Q: What is the target, and where is the site?

A: It is an HTH hxlR-type domain-containing protein from unclassified Theionarchaea, possibly a single domain of it. The site spans helices, strands and a loop, mixing nonpolar and charged side chains.

Q: Here is the target sequence: MPKIKRELEYRFLYTLGLKGTIRILKFLKKHGKGQYKDLLELDLIVSTLNDRVRTLIKMGLISHNITLIEKREEWYTLTKKGKKVLNLVLKLEKVIKEQ

And here is the starting minibinder, of 94 residues: GPNFSPEERAFVKALRAAVLGAFFNLELIVEAHEERKGRPNYEGERLIAEKFAEAMRIYSLAAAGRMPLPEAKRRVDRIADETFDRVMAILAAS

Predicted structure:
Amino acid sequence: MPKIKRELEYRFLYTLGLKGTIRILKFLKKHGKGQYKDLLELDLIVSTLNDRVRTLIKMGLISHNITLIEKREEWYTLTKKGKKVLNLVLKLEKVIKEQ
Amino acid sequence: GPNFSPEERAFVKALRAAVLGAFFNLELIVEAHEERKGRPNYEGERLIAEKFAEAMRIYSLAAAGRMPLPEAKRRVDRIADETFDRVMAILAAS
Repeated sequence: MPKIKRELEYRFLYTLGLKGTIRILKFLKKHGKGQYKDLLELDLIVSTLNDRVRTLIKMGLISHNITLIEKREEWYTLTKKGKKVLNLVLKLEKVIKEQ
Repeated sequence: GPNFSPEERAFVKALRAAVLGAFFNLELIVEAHEERKGRPNYEGERLIAEKFAEAMRIYSLAAAGRMPLPEAKRRVDRIADETFDRVMAILAAS
């Protein structure tokens, strides 16, 4: 009898498939960085955007960068891990879509 | 709520999103700093909570038709900008 926790063998794939996750990663790859206000333009409900941003930070796929000296700024970037994960997702998409 | 036009309903929705987004971002900033320092920053956390409640009160008045929408936007923006500066100063001093 399977345990409830085993209903998702690959929780990380489920998480990557949630609305907005790959959209955020693609945006940051394309533009190099983005402020929170730039992410609001990705056509996501604010609560969804916030959940995805927090999850991506927790997974180590994006970084929230802050400078406290001279000009106080914040912005998001892909981490090394985030770049690798996104590249693998794009390769997976290509293979799946091949006939 | 009041009999808002479609444009006014969109404005009210955008106002709520602006408050939630700005203060979510501030929470993340404080959390990141707390992780780097290895300790909580209660001053920053308290300020965020106080100013979020203040901004949400402004939003609530506007949504109820008790404050002109442009005034509510101006007040919310001022609260968010001032809170951002104060939070960053608190973190820089910690």

How are its mutations judged?

A: Every structure and every effect on binding is computed, based on a prediction model's view of the interface, and none is measured. Each step is compared with the reference, the best design so far.

Q: What does D85->E do in the binder's third helix?

A: The starting design has no reliable pose, so D85 has no contacts to assign. The mutant ranks far higher and becomes the reference. E85 makes no steady contact with the target, so the contacts don't explain the gain.

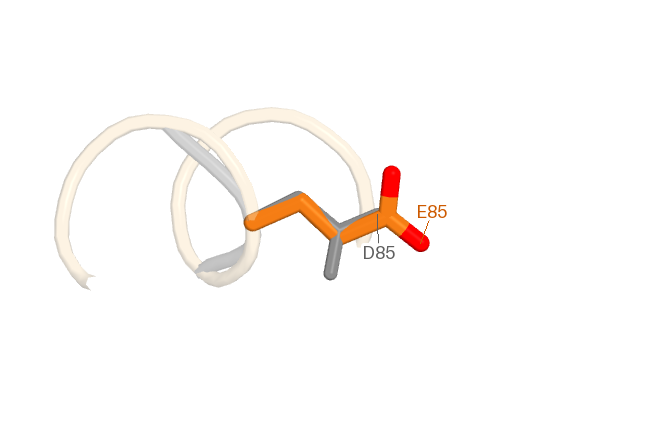
Binder mutation D85->E, with the old binder laid onto the new pose; close-ups show old side chains in gray, new ones in orange and any nearby target residues in blue. These views use one predicted model apiece and draw its polar contacts as dashes; some don't hold up in repeat predictions, and the text doesn't count them.

Q: And A80->L, in the same helix?

A: Binder A80 only grazes target R72. Predicted binding is about unchanged, and the reference stays. Leucine also just grazes R72, suggesting that its bulk adds little. Binder F24 and L28 lose their packing with target R54 and Y76, respectively.

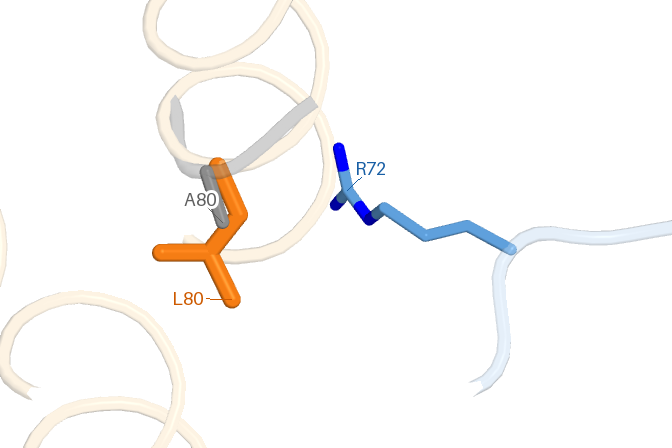
Binder mutation A80->L beside target R72.

Q: What about G1->S?

A: This loop residue at the binder's tip has no lasting target contact. The mutation is predicted to be harmless, but is not kept. Serine makes no contact either, which probably explains the tie.

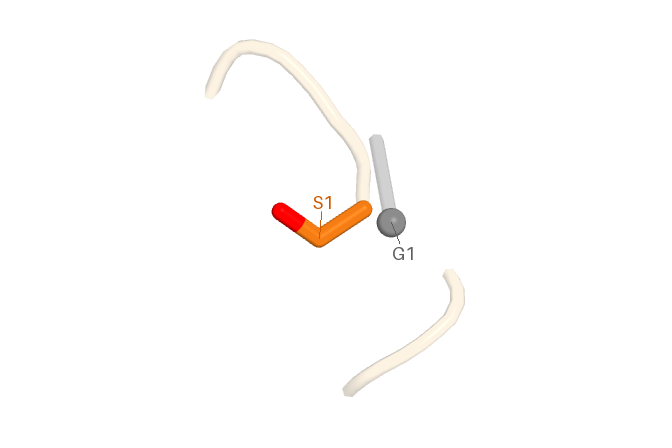
Binder mutation G1->S, with no target residue near enough to draw.

Q: How do G21->I, I29->K and E31->Q fare together?

A: In the binder's first helix, G21 brushes target Y36, I29 rests on target H64, and E31 packs against target R54 and forms a salt bridge with it. The variant scores far below the reference and has no dependable pose. Crowding at position 21 or the lost negative charge could contribute, but this step cannot separate them.

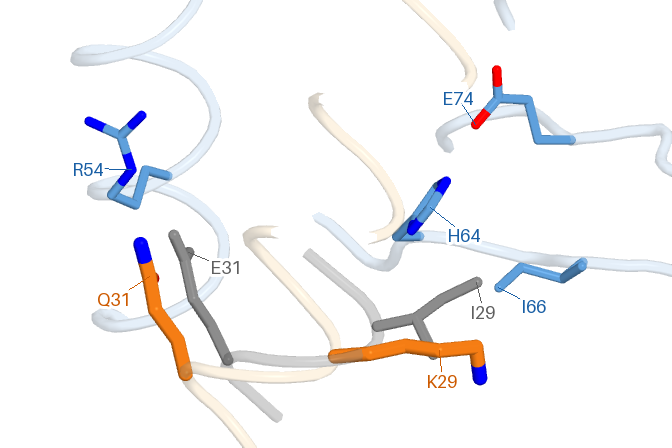
Binder mutations E31->Q and I29->K with target R54, H64, I66 and E74.

Q: What happens with F24->G?

A: Binder F24, in the first helix, nestles among target Y36, N50, V53 and R54. Predicted binding is greatly reduced, and the binder can no longer be placed with confidence. Glycine has no side chain, so it presumably leaves this patch unfilled, and it may loosen the helix too.

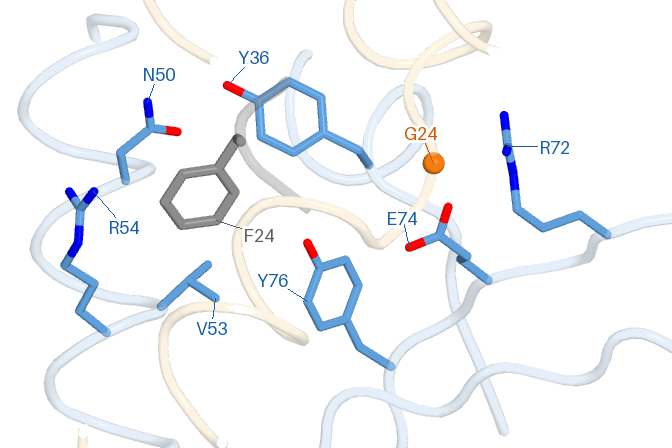
Binder mutation F24->G, laid onto the earlier pose, among target residues including Y36, N50, V53 and R54.

Q: And G21->W?

A: Binder G21 makes only glancing contact with target Y36. The mutant ranks far lower. Tryptophan does pack against Y36, but binder A17 loses target K37, binder F84 loses target I66, and binder I29 trades target H64 for I66. The large ring seems to gain its contact at the expense of the surrounding fit.

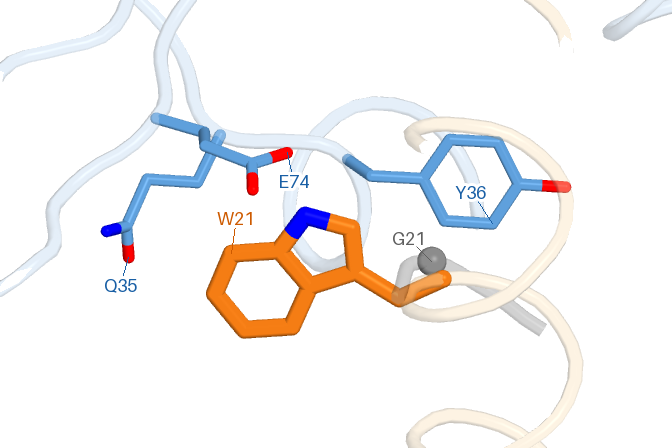
Binder mutation G21->W near target Q35, Y36 and E74.

Q: What comes of combining N25->A, E27->D and L28->V?

A: Along the binder's first helix, N25 hydrogen-bonds to target H64 and Y76 and lies against H64 and E74. Binder E27 forms a salt bridge with target R54, and binder L28 rests on target I57, H64 and Y76. The combination is predicted to bind worse. D27 keeps the bridge, but A25 retains only target E74, and V28 misses target Y76. Lost hydrogen bonds and packing are plausible causes, though no mutation is isolated.

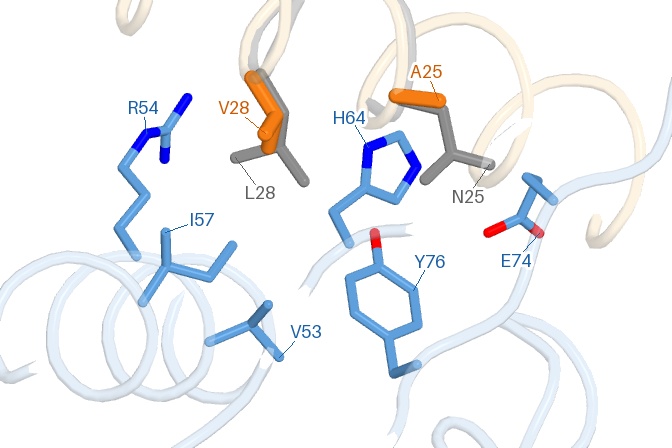
Binder mutations L28->V and N25->A with target residues including I57, H64, E74 and Y76.

Q: What does K13->L do?

A: Binder K13, earlier in that helix, forms a salt bridge with target E41. The mutant scores below the reference. Leucine has no steady target contact. This position may prefer a positive or polar side chain, though that need not mean the bridge itself is essential.

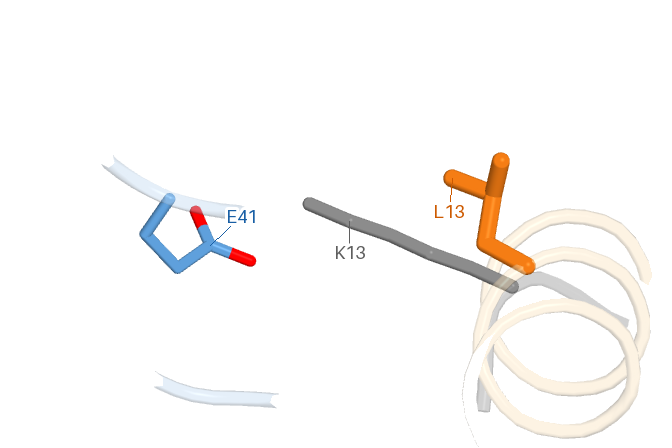
Binder mutation K13->L near target E41.

Q: How about F24->Q?

A: The binder's ring sits against target Y36, N50, V53 and R54. Replacing it is predicted to be very harmful. Glutamine meets target V46 and N50 and hydrogen-bonds to N50, but the pose shifts, separating binder K13, A17 and L20 from target E41, K37 and Y36, respectively. A hydrogen bond apparently cannot replace a broad nonpolar surface.

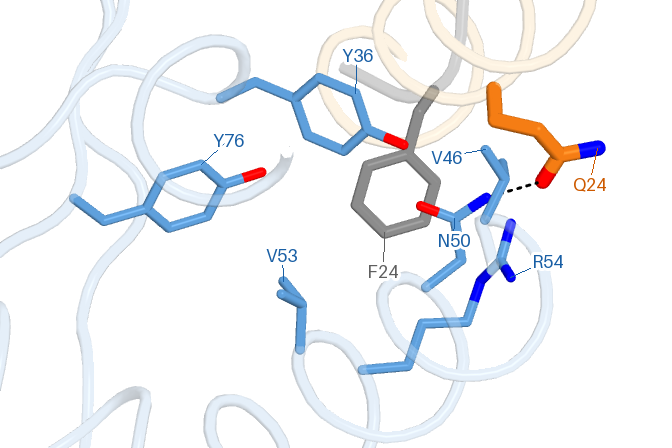
Binder mutation F24->Q among target residues including Y36, V46, N50 and R54.

Q: And N25->Y?

A: Binder N25 hydrogen-bonds to target H64 and Y76 and also touches E74. This variant ranks far lower. Tyrosine lies against target H64 and I66 in an altered pose, where binder I29 leaves H64 and binder F84 leaves target I66 and L68. The space beside the target's strands likely suits a compact polar group.

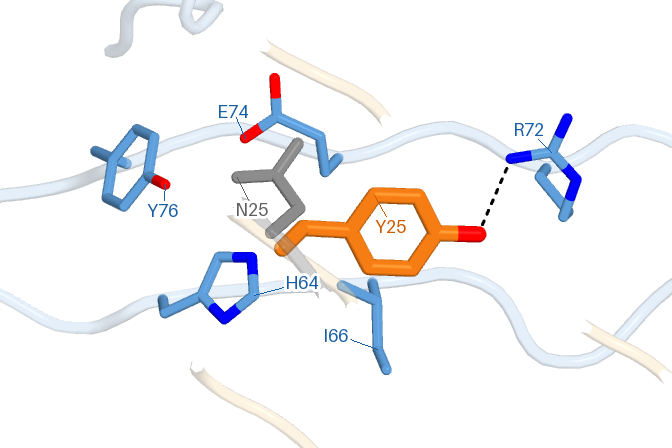
Binder mutation N25->Y with target H64, I66, R72, E74 and Y76.

Q: What follows from R16->M?

A: Binder R16, in the first helix, just skims target V46. Predicted binding is sharply reduced. Methionine holds no steady contact, and binder A17 comes away from target K37. These small changes don't account for so large a drop.

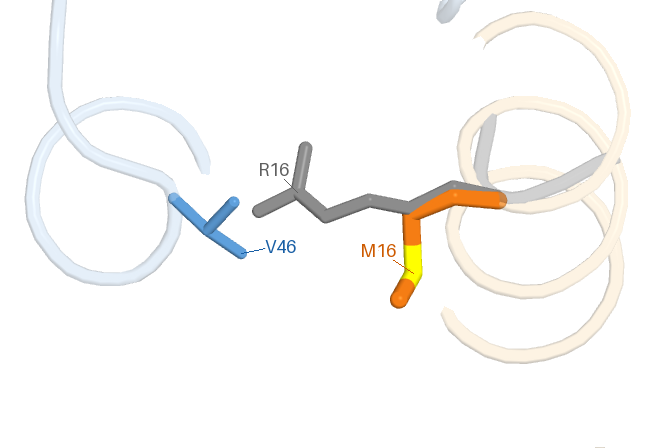
Binder mutation R16->M near target V46.

Q: What about L20->P?

A: Binder L20 packs against target Y36 and V46 from the first helix. The mutant scores far below the reference. Proline hardly reaches either, the binder moves, and its A17 and F24 lose target K37 and R54, respectively. Proline lacks the backbone hydrogen that helices use for bonding, so distortion probably compounds the lost packing.

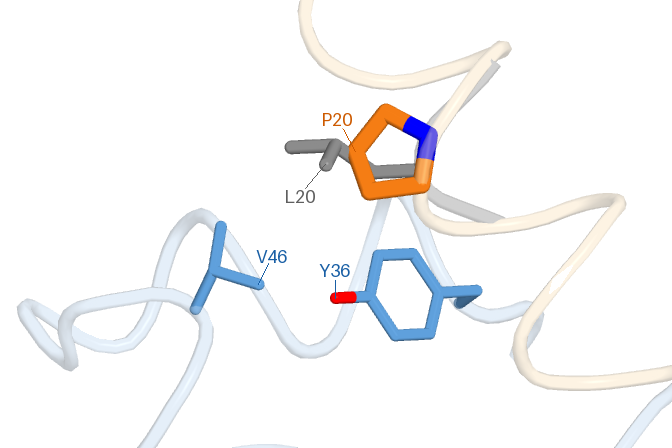
Binder mutation L20->P beside target Y36 and V46.

Q: How does F84->I fare?

A: From the binder's third helix, F84 covers target I66, L68 and R72. The mutation is predicted to be harmful. Isoleucine keeps only R72, and binder I29 loses target H64. The shorter, branched side chain seems unable to span the nonpolar patch.

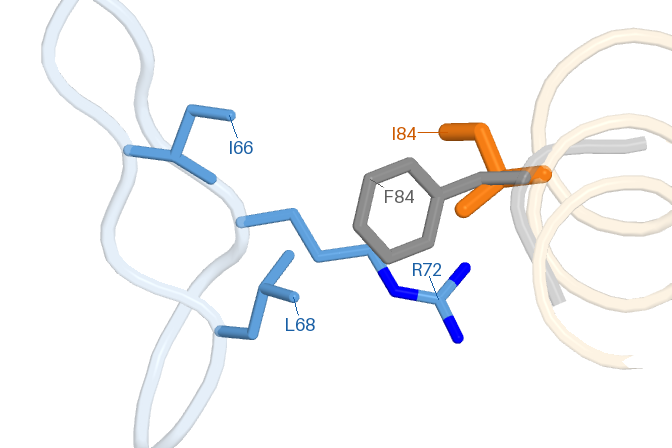
Binder mutation F84->I with target I66, L68 and R72.

Q: And L20->W?

A: The binder's leucine rests on target Y36 and V46. With tryptophan, the design ranks lower. Both contacts persist, but binder A17 parts from target K37, so the added bulk may keep the helix from settling closely.

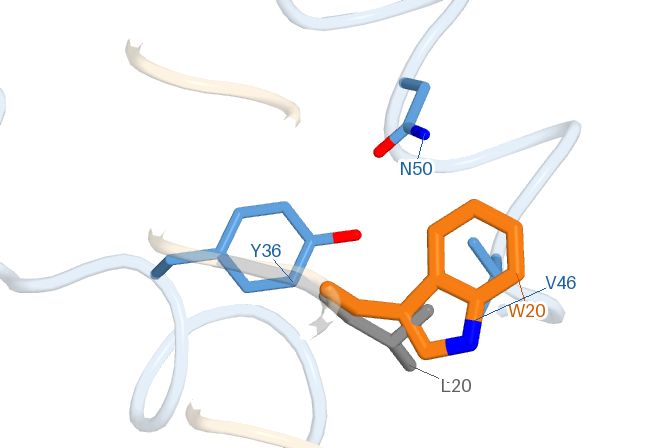
Binder mutation L20->W with target Y36, V46 and N50.

Q: What does L28->S do?

A: Binder L28 lies against target I57, H64 and Y76. The mutant is predicted to bind far worse. Serine hydrogen-bonds to H64, and the pose rearranges: binder A17, N25 and I29 pick up target V46, Y36 and I66, while binder K13, A17 and L20 lose target E41, K37 and Y36. Leucine's nonpolar bulk probably helps hold the helix in position.

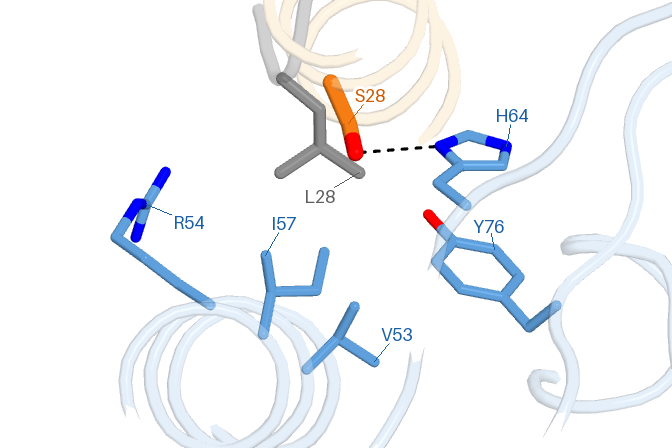
Binder mutation L28->S among target V53, R54, I57, H64 and Y76.

Q: How do I29->R, E31->D and E45->Q fare together?

A: Binder I29 touches target H64, and binder E31 packs and pairs with target R54. E45, in the binder's second helix, has no steady contact. Predicted binding is improved, and all three mutations enter the reference. R29 lies along target H64 and I66 and forms a salt bridge with target E74. D31 keeps the R54 bridge without the packing, and Q45 stays out of contact. Arginine's long chain and charged tip offer a plausible reason, but its share is not isolated. The earlier variant with lysine here ranks far lower, so a positive charge is no guarantee.

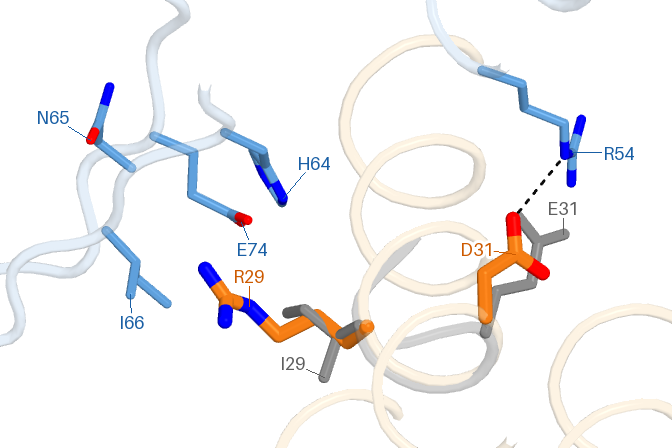
Binder mutations I29->R and E31->D with target R54, H64, N65, I66 and E74.

Q: What happens with K13->R?

A: Binder K13 still pairs with target E41. The mutant ranks about level with the reference and is not carried forward. Arginine makes no steady contact, so the bridge looks dispensable here. Alongside the leucine result, this suggests that charge or polarity matters more than that particular pairing.

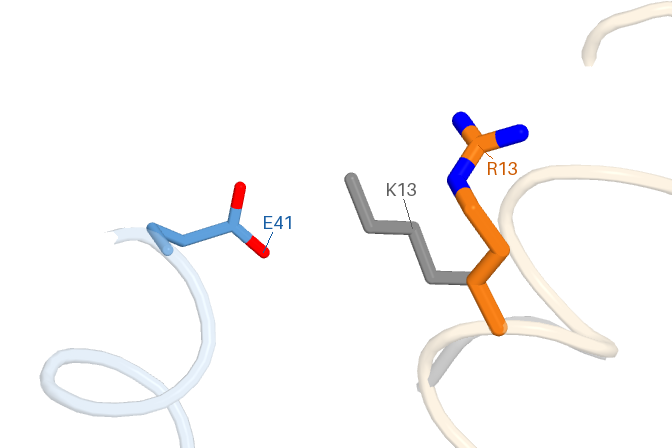
Binder mutation K13->R near target E41.

Q: What about L20->Y, G21->F and D81->Q?

A: Binder L20 sits on target Y36 and V46, and binder G21 brushes Y36. D81, in the binder's third helix, forms a salt bridge with target R72. The variant scores far below the reference, with no trustworthy pose. Crowding would fit the tryptophan results at positions 20 and 21, though removing D81's charge may also count.

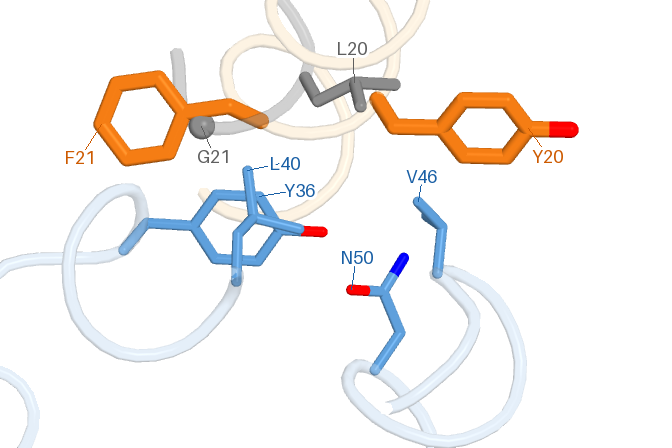
Binder mutations L20->Y and G21->F with target Y36, L40, V46 and N50.

Q: And F24->L?

A: Binder F24 contacts target Y36, N50, V53 and R54. The mutant ranks lower. Leucine keeps all but R54, against which binder E27 and L28 now pack. The penalty is milder than with glycine or glutamine, suggesting that nonpolar bulk does part of the job and the aromatic ring fills the patch better.

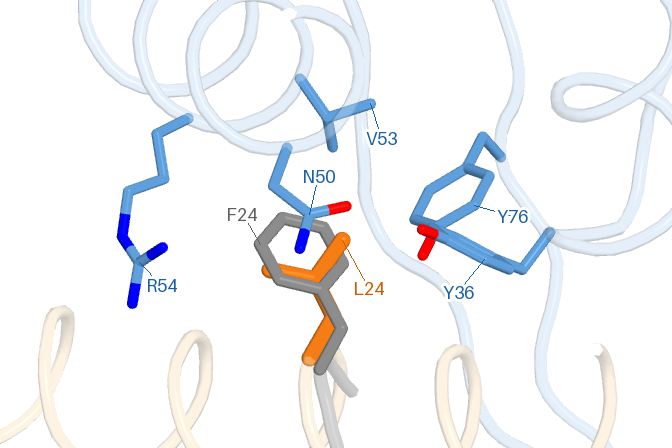
Binder mutation F24->L among target Y36, N50, V53, R54 and Y76.

Q: Which design ranks highest overall?

A: The one carrying D85->E, I29->R, E31->D and E45->Q ranks far higher than the start and has a confidently predicted interface. Its sequence is: GPNFSPEERAFVKALRAAVLGAFFNLELRVDAHEERKGRPNYEGQRLIAEKFAEAMRIYSLAAAGRMPLPEAKRRVDRIADETFERVMAILAAS

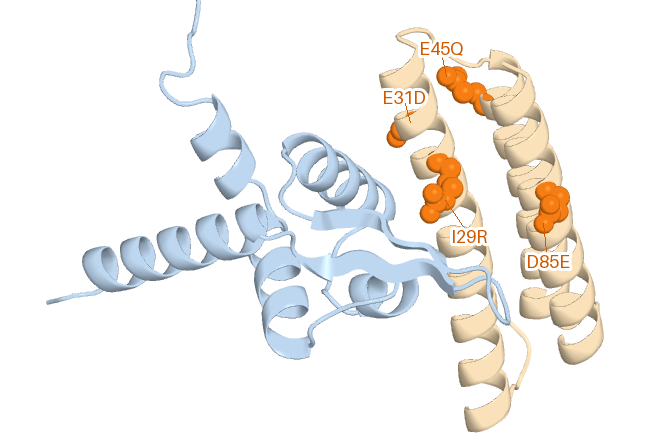
The final complex, with the target pale blue, the binder pale orange and side chains that differ from the start as orange spheres.

Q: What does this target want from a binder?

A: The predictions favor a first helix with well-fitted nonpolar side chains: L20 on target Y36 and V46, aromatic F24 among target Y36, N50, V53 and R54, and L28 on target I57, H64 and Y76. Small binder residues accompany them, with A17 against target K37, glycine at 21, and N25 hydrogen-bonding to target H64 and Y76. From the third helix, binder F84 covers target I66, L68 and R72.

Around this core, the favored design matches charges: binder E27 and D31 with target R54, binder D81 with target R72, binder R29 with target E74, and a positive residue at binder position 13. Binder E85 and R16 are also preferred, for reasons the contacts leave unclear.

The predictions argue against large rings at binder positions 20, 21 and 25, proline at 20, smaller or polar replacements at 24 and 28, and trading the ring at 84 for isoleucine. They disfavor a new local contact when it comes with a disturbed fit across the rest of the interface.